How does an antibody grip a mostly helical surface where small hydrophobic side chains lie among acidic and polar ones? It has to cover the nonpolar patches without leaving buried polar groups short of partners. The target posing this problem is a bacterial ABM domain-containing protein.

Target sequence: MNDDRTGQIAVVFVSIRNDADAAGYGEAAVAMDALAATQSGYRGVDSARDAGGMGITVSYWADDAAAIAWRDHPEHTAIRERGRALWYDSYSVNVTRIERAYAWSRP

Starting antibody Fv: VH: QVQLVQSGAEVKKPGASVKVSCKASGYTSKSAIYNWMRQAPGQGLEWMGWIHRYNGDTTYADKFQGRVTFTLDTSISTAYMELSRLRSDDTAVYYCARLEILLNAEIYDYWGQGTLVTVSS VL: DVVMTQSPLSLPVTLGQPASISCRSSQSVLVNGRTNFLHWYLQKPGQSPQLLIYLGSRRASGVPDRFSGSGSGTDFTLKISRVEAEDVGVYYCMQFAQMPVTFGQGTKLEIK

Predicted complex (target, then binder):
């Protein structure tokens, strides 16, 4: 049995979002989802946000080089700077390697 | 307005190579992505891969890996697709396209006019 | 690979009548629980494909409002409220949620 994500890089972004520029945030989120999916080594994304503005986004990458290339992408950098200026009160980024992975789905 | 103009039709023998050009007019973003598709006679569309203008990074569909090469000449706003070791079942119209979601969530969707490549013995 | 299955593959329609085309994906194309990475194209005879609907339901610029897209996840529908002669051609759905990018087989719309 092979685990789906073992050996991948998971980039964990945890944020507290304010309510400034909600429309611009929504547009940028769609654009970044689309752009990330075109990057070499992209392996998917999971995200959720609660009613209090706390959000978690986990992006998955084949290796560290792919994750670094995405971090340094000019449009992603520009959006990150806009987020610091407008959308977020705080955030953290943790880059991890997945050592073990399990998946289950209700049939 | 963006316009993509492709090179003219080509007739090739099996085993040869073909290089199709795709010249973009108008402003081209550093983040432009040039897609390549093909369509065999009477059949549907098939994605071959893409190349990112920003850094030249390429993704090839597995079916074409090892036979296709995408390149860019950004000085003349031109993307190239070269397909080698041609077979008769490579006969198709080849398209380049810009298929991108912009930062304001609007869409770039521009296709070249297509280039017929005929491979016959 | 995500398989895109269209139905019907052949769609004869009387002018002025509605038409509906289904596209089903073998895996969800809903990204981040918010955006369906699915486009609809029309390829008129002798022409390159042209975008009709993007991201599942958004009408591309210049596309008449008689075209609409709906659905989410794995099941999508393109509707034409009143078919006109200029609507003849082959309709394709395309997903780009997962590489490789894949197209449906095409639905040929004809006026009967």
């Amino acid at each position: 049995m092979n685990d789906d994500r073992t050996g991948q890089i998971a980039v964990v972004f945890v944020s507290i979002r304010n309510d400034a520029d909600a429309a611009g945030y929504g547009e940028a989120a769609v654009a970044m989802d689309a752009l990330a999916a075109t990057q070499s080594g992209y392996r998917g994304v999971d995200s959720a946000r609660d009613a209090g503005g706390m959000g978690i986004t986990v992006s998955y990458w084949a290796d560290d080089a792919a994750a670094i290339a995405w971090r340094d992408h000019p449009e992603h950098t520009a959006i990150r700077e806009r987020g610091r200026a407008l959308w977020y009160d705080s955030y953290s980024v943790n880059v991890t390697r997945i050592e073990r992975a399990y998946a289950w789905s209700r049939p | 307005q963006v316009q993509l103009v492709q090179s003219g039709a080509e007739v090739k023998k099996p085993g040869a190579s073909v290089k199709v050009s795709c010249k973009a007019s108008g402003y081209t973003s550093k983040s432009a992505i040039y897609n390549w598709m093909r369509q065999a006679p009477g059949q549907g569309l098939e994605w071959m891969g893409w190349i990112h203008r920003y850094n030249g990074d390429t993704t090839y569909a597995d079916k074409f890996q090892g036979r296709v090469t995408f390149t860019l000449d950004t000085s003349i706003s031109t993307a190239y697709m070269e397909l080698s070791r041609l077979r008769s079942d490579d006969t198709a119209v080849y398209y380049c396209a810009r298929l991108e979601i912009l930062l304001n969530a609007e869409i770039y969707d521009y296709w070249g006019q297509g280039t017929l490549v005929t491979v016959s013995s | 690979d995500v398989v895109m299955t269209q139905s019907p593959l052949s769609l004869p329609v009387t002018l002025g009548q509605p038409a509906s085309i289904s596209c089903r994906s073998s895996q969800s194309v809903l990204v981040n629980g918010r955006t369906n990475f699915l486009h609809w194209y029309l390829q008129k005879p002798g022409q390159s494909p042209q975008l009709l609907i993007y991201l599942g339901s958004r009408r591309a610029s210049g596309v008449p409002d008689r075209f609409s897209g709906s659905g989410s996840g794995t099941d999508f529908t393109l509707k034409i409220s009143r078919v006109e002669a200029e609507d003849v051609g082959v309709y394709y759905c395309m997903q780009f949620a997962q590489m490789p990018v894949t197209f449906g087989q095409g639905t040929k719309l004809e006026i009967k």

H: and L: mark the antibody's heavy and light chains, unprefixed residues belong to the target, and numbering is sequential along each chain. Every structure and outcome here is computed, so a prediction, not an experiment, decides how each variant ranks.

What does H:p.Ser29Phe + H:p.Gly56Arg do to the starting design?

Predicted affinity rises, and this variant becomes the running best. Neither original residue has a steady target contact. H:Phe29 in CDR-H1 now grazes Glu75, while H:Arg56 in CDR-H2 still has no partner. Hydrogen bonds appear elsewhere, from H:Trp50 to the backbone of Thr38, H:His52 to Thr38, and H:Tyr54 to Gln39. The benefit may be indirect, and neither mutation can be credited alone.

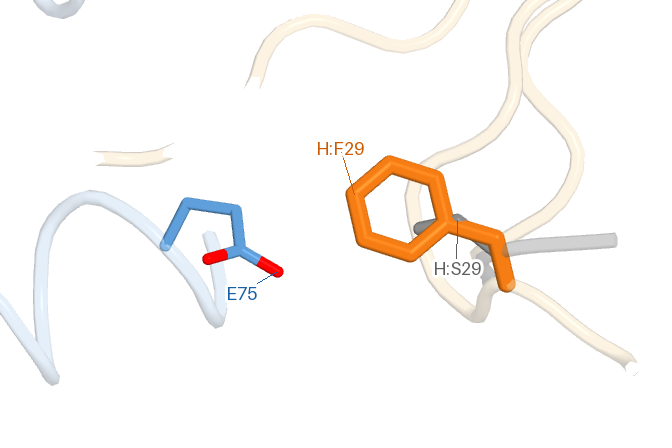
H:p.Ser29Phe beside Glu75, with the old side chain gray, the new one orange and the target blue. These views use one predicted model apiece and draw its polar contacts as dashes; a bond that most other predictions lack is treated as absent in the text.

How does H:p.Tyr54Trp + L:p.Leu55Ile compare with that running best?

The modelled interaction gets stronger, so both mutations are carried forward. In CDR-H2, H:Tyr54 hydrogen-bonds to Gln39 and rests against His73 and Pro74. Tryptophan keeps that packing, extends it to Asp72 and hydrogen-bonds to His73 instead. Its larger ring plausibly covers this patch better, though it is not tested alone. In CDR-L2, L:Ile55 only brushes Val30, as the leucine does.

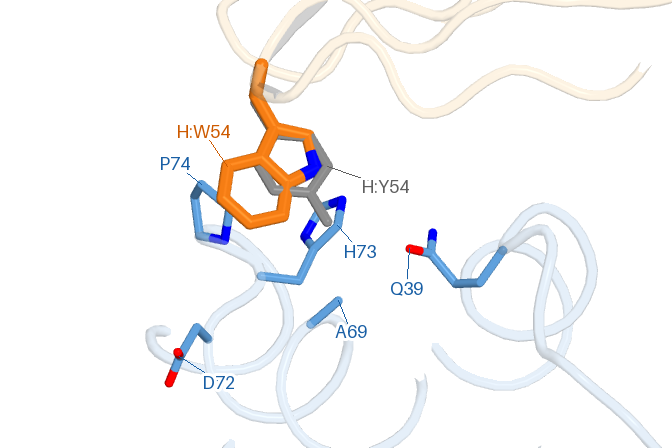
H:p.Tyr54Trp among Gln39, Asp72, His73 and Pro74.

What happens with H:p.Ser31Arg + L:p.Thr35Ala?

This variant is a poorer predicted binder and is set aside. In CDR-H1, arginine replaces the serine's hydrogen bond to Glu75 with a salt bridge. In CDR-L1, alanine gives up the threonine's hydrogen bond and packing with Asp33 and touches Val30. Despite some new packing nearby, L:Asn32 loses a hydrogen bond to Ser47 and H:Lys30 leaves Pro74. The new charge pair apparently does not repay these losses.

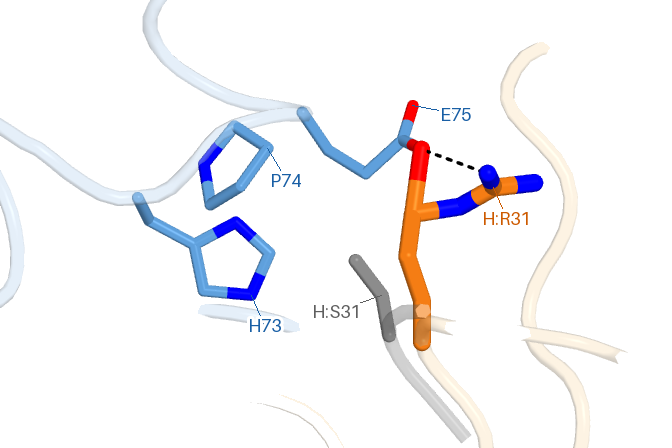
H:p.Ser31Arg with His73, Pro74 and Glu75.

What is the effect of H:p.Asn55Arg + H:p.Thr58Gln in CDR-H2?

Predicted affinity falls sharply, and the running best stands. H:Asn55 and H:Thr58 only skim Ala69 and Ser40, respectively, and their replacements find no lasting contact. Their neighbors lose hydrogen bonds: H:His52 to Thr38, H:Trp54 to His73 and H:Asp57 to Ser40. The longer side chains may disturb how the loop sits.

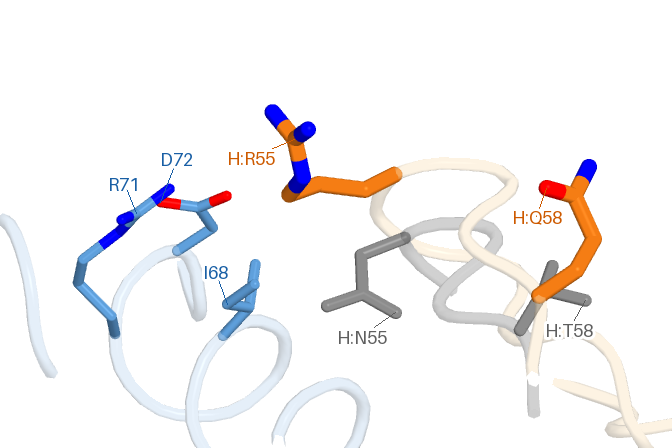
H:p.Asn55Arg + H:p.Thr58Gln near Ile68, Arg71 and Asp72, with the old binder overlaid on the new pose.

How does CDR-L1 respond to L:p.Asn32Met + L:p.Arg34Asn?

The variant is predicted to bind far more weakly and is dropped. In the running best, L:Asn32 hydrogen-bonds to Asp33 and Ser47 and lies against Val45, while L:Arg34 touches Ala29 and forms a salt bridge with Asp33. The variant cannot be placed reliably, so its contacts are unknown. Removing both the amide and the positive charge from their places beside Asp33 is a plausible cause.

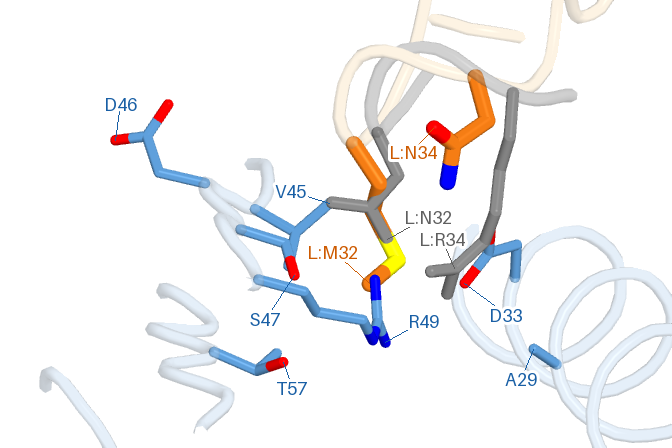
L:p.Asn32Met + L:p.Arg34Asn around Ala29, Asp33, Val45 and Ser47.

What comes of H:p.Ser31Leu + H:p.Ile101Val?

The predicted effect is strongly negative, and neither mutation is kept. Leucine lacks the hydroxyl with which H:Ser31 holds Glu75, and it makes no steady contact. In CDR-H3, H:Ile101 sits on Ala31, Ala34 and Leu35, whereas valine meets Thr38 and Ser40 as the antibody shifts. Either lost anchor could underlie the movement.

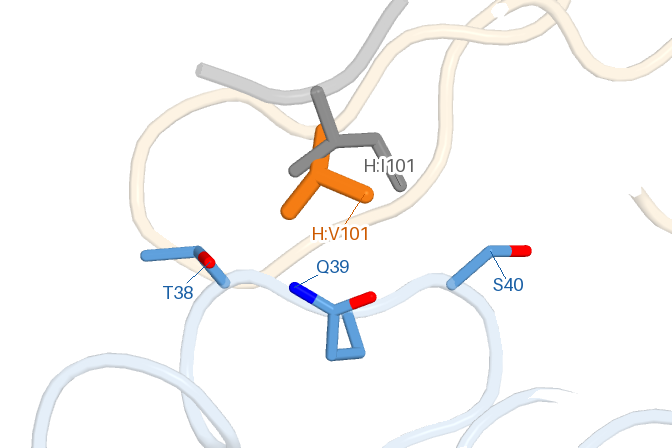
H:p.Ile101Val with Thr38, Gln39 and Ser40, the old binder superimposed on the new pose.

Where does H:p.Ile33Met + H:p.Leu103Gly lead?

The modelled interaction gets much weaker, leaving the running best in place. H:Leu103 in CDR-H3 lies against Glu75 and Ile79, contacts that glycine has no side chain to supply. The antibody docks differently, with H:Met33 in CDR-H1 on Ser40 rather than on the isoleucine's partner, Thr38. Both original side chains may help set the orientation.

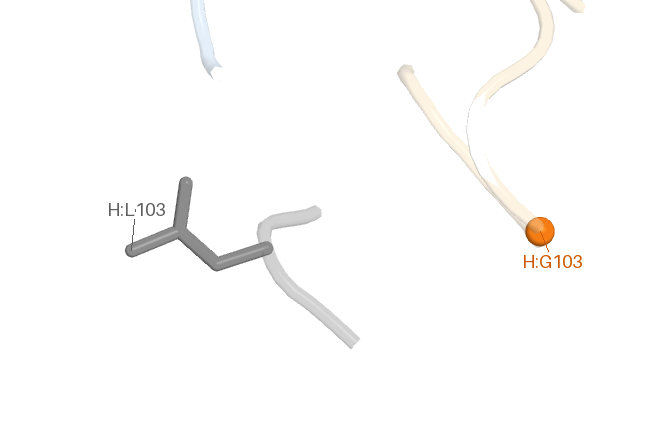
H:p.Leu103Gly, with the old binder overlaid on the new pose and no target residue near enough to draw.

And H:p.Phe29Leu + H:p.Leu103Ala?

This is a far poorer predicted binder, and it is discarded. No dependable pose emerges. H:Phe29 has only a glancing contact with Glu75 to lose, whereas alanine is probably too short to replace H:Leu103 against Ile79. The pairing leaves the blame uncertain.

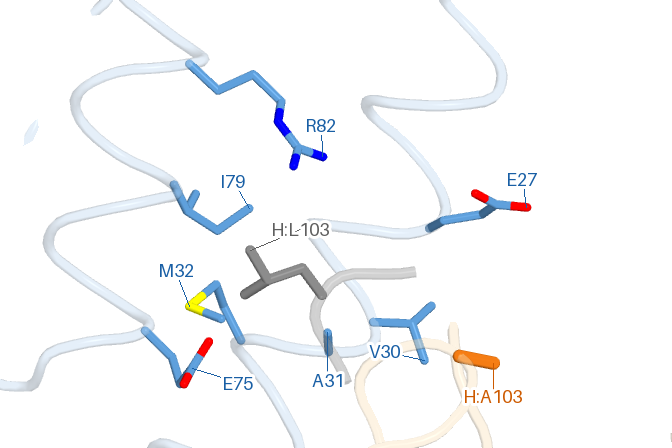
H:p.Leu103Ala near Ala31, Glu75 and Ile79, with the variant placed on the earlier design's pose.

What does H:p.Ser31Lys do on its own?

Predicted affinity falls steeply, so serine stays. Lysine exchanges the serine's hydrogen bond for a salt bridge to Glu75 and leans on Pro74, which H:Lys30 no longer touches. The arginine and leucine variants at this position also lose that H:Lys30 contact, suggesting that a small side chain fits best. The contacts alone do not explain so large a drop.

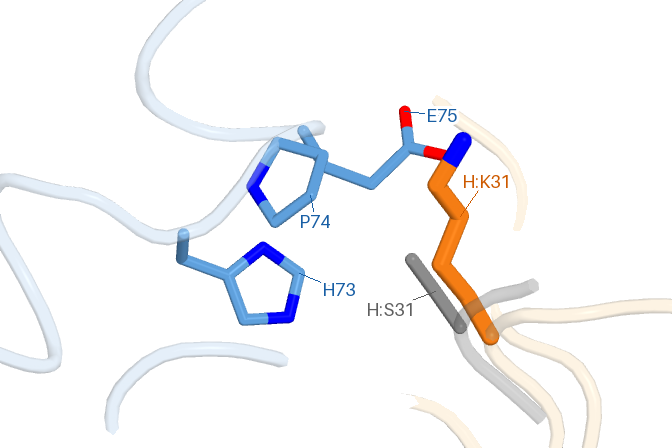
H:p.Ser31Lys beside His73, Pro74 and Glu75.

How does the single mutation L:p.Asn32Arg fare?

The variant is predicted to bind more weakly and is not retained. Arginine forms a salt bridge with Asp33 and still reaches Val45 and Ser47, but lacks the asparagine's hydrogen bond to the Ser47 backbone. H:Ala105 also leaves Ala31. A compact amide seems to link these partners better than a long, charged side chain.

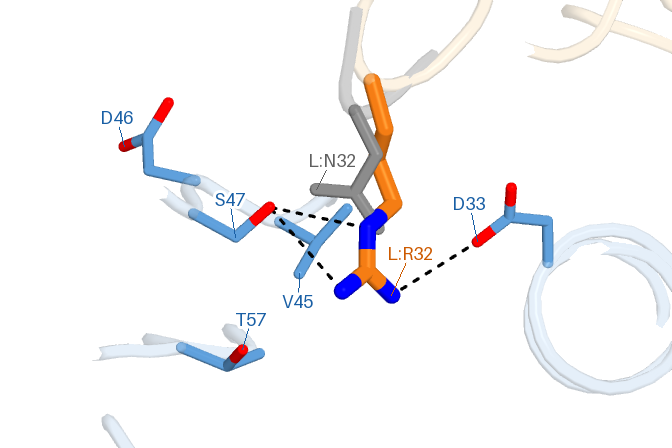
L:p.Asn32Arg with Asp33, Val45 and Ser47.

What follows from H:p.Trp50Thr?

Predicted affinity is essentially unchanged, and the running best keeps tryptophan. This CDR-H2 residue presses on Thr38 and hydrogen-bonds to its backbone. Threonine does neither, and H:His52 also loses a hydrogen bond to Thr38. These contacts apparently contribute less than their appearance suggests.

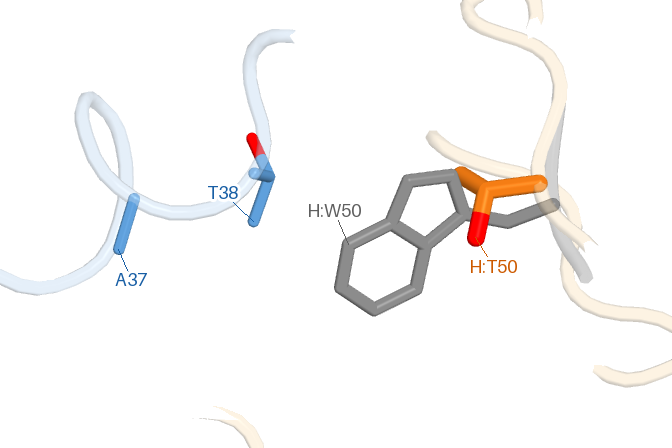
H:p.Trp50Thr next to Ala37 and Thr38.

How does H:p.Thr28Ile + H:p.Leu103Ala turn out?

The modelled interaction gets far weaker, and neither mutation goes forward. H:Thr28 in CDR-H1 has no steady target contact to lose, while H:Leu103 covers Glu75 and Ile79. The new pose is too uncertain to interpret. Every variant so far that shortens H:Leu103 fares much worse, which points to the leucine as an anchor, although it is never changed alone.

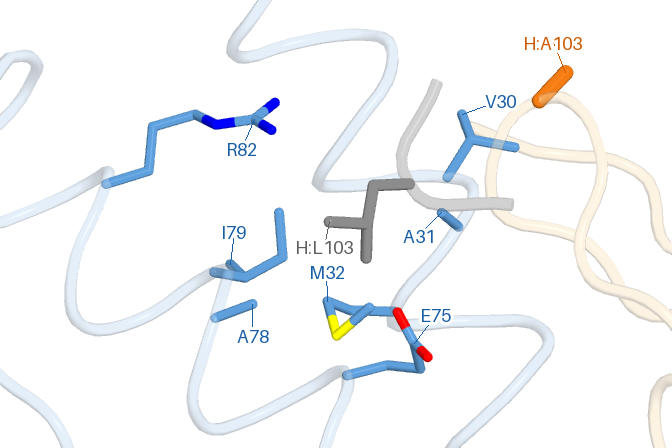
H:p.Leu103Ala near Glu75, Ala78 and Ile79, with the variant overlaid on the earlier design's pose.

What does L:p.Phe37Leu change?

The predicted effect is positive, making this the running best. In CDR-L1, phenylalanine spans Asp33, Ala34 and Ala37, while leucine touches only Ala34. However, L:Val31 now meets Asp33, L:Phe96 reaches Thr38, and L:Arg58 forms a salt bridge with Glu27. The smaller side chain may let the light chain settle against the helix, outweighing hydrogen bonds to Thr38 lost by H:Trp50 and H:His52.

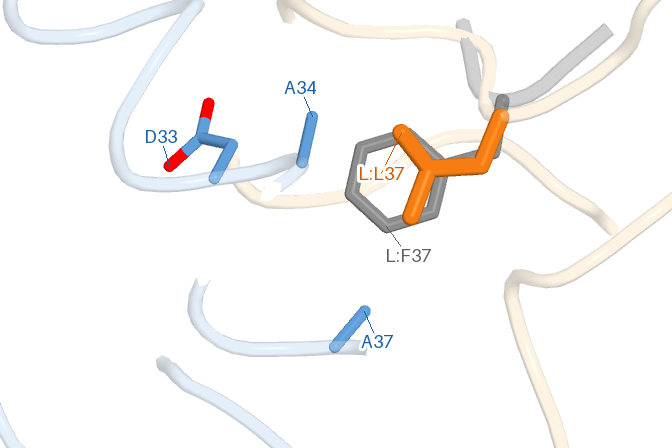
L:p.Phe37Leu beside Asp33, Ala34 and Ala37.

Where does L:p.Asn32Leu + L:p.Arg34Lys rank?

It is a poorer predicted binder, so the running best holds. Leucine lies along Val45, Asp46 and Ser47 but cannot make the asparagine's hydrogen bonds to Asp33 and Ser47. Lysine preserves the salt bridge to Asp33 while giving up the arginine's contact with Ala29. Nonpolar packing seems an inadequate substitute for the amide, though either mutation could contribute.

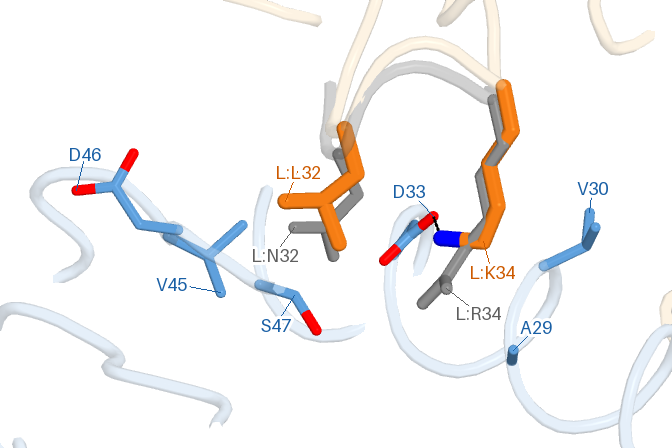
L:p.Asn32Leu + L:p.Arg34Lys among Ala29, Asp33, Val45, Asp46 and Ser47.

What results from H:p.Phe29Asn + L:p.Asn32Met?

Predicted affinity falls a long way, and the variant is set aside. H:Asn29 loses the phenylalanine's faint touch on Glu75. L:Met32 rests against Asp33, Val45, Ser47 and Thr57 without the asparagine's hydrogen bonds. In CDR-H3, H:Ile101 parts from Leu35 and H:Ala105 from Ala31. The missing amide at L:32 is again a likely cause, but the heavy-chain mutation may share the blame.

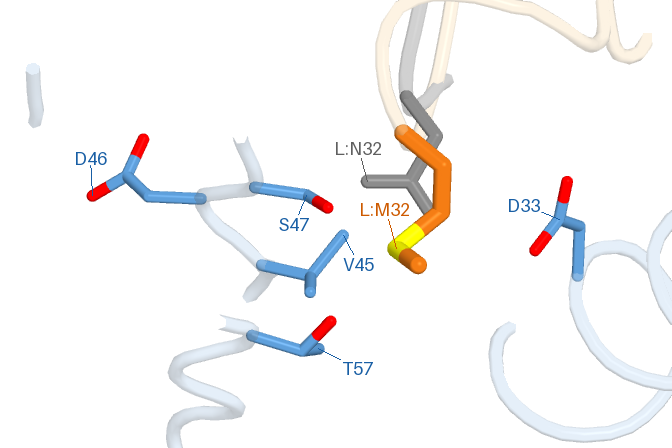
L:p.Asn32Met with Asp33, Val45, Ser47 and Thr57.

Which design is best overall?

It carries H:p.Ser29Phe + H:p.Tyr54Trp + H:p.Gly56Arg + L:p.Phe37Leu + L:p.Leu55Ile. It is predicted to bind far more tightly than the starting design, and its interface is modelled with confidence.

Final antibody Fv: VH: QVQLVQSGAEVKKPGASVKVSCKASGYTFKSAIYNWMRQAPGQGLEWMGWIHRWNRDTTYADKFQGRVTFTLDTSISTAYMELSRLRSDDTAVYYCARLEILLNAEIYDYWGQGTLVTVSS VL: DVVMTQSPLSLPVTLGQPASISCRSSQSVLVNGRTNLLHWYLQKPGQSPQLLIYIGSRRASGVPDRFSGSGSGTDFTLKISRVEAEDVGVYYCMQFAQMPVTFGQGTKLEIK

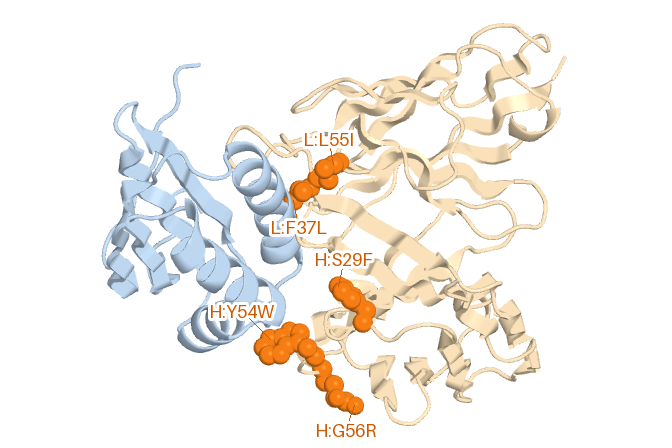
The whole final complex, with the target pale blue, the binder pale orange and the side chains that differ from the start as orange spheres.

What does this target want from a binder?

The predictions favor aliphatic side chains against its helices: H:Ile101 on Ala31, Ala34 and Leu35, H:Leu103 on Glu75 and Ile79, and leucine rather than phenylalanine at L:37 on Ala34. A large aromatic ring at H:54 appears to suit Asp72, His73 and Pro74. The acidic residues are best met by compact hydrogen-bonding groups, with H:Ser31 at Glu75 and L:Asn32 and L:Thr35 at Asp33, the asparagine also reaching Ser47. Positive charge fits at L:34 and L:58, opposite Asp33 and Glu27, while the bulk of H:Trp50 appears dispensable.

The predictions disfavor replacing H:Ser31 or L:Asn32 with long basic or nonpolar side chains, even when a salt bridge or more packing results. On the evidence of paired mutations, they also argue against shortening H:Ile101 or H:Leu103 and against lengthening H:Asn55 and H:Thr58.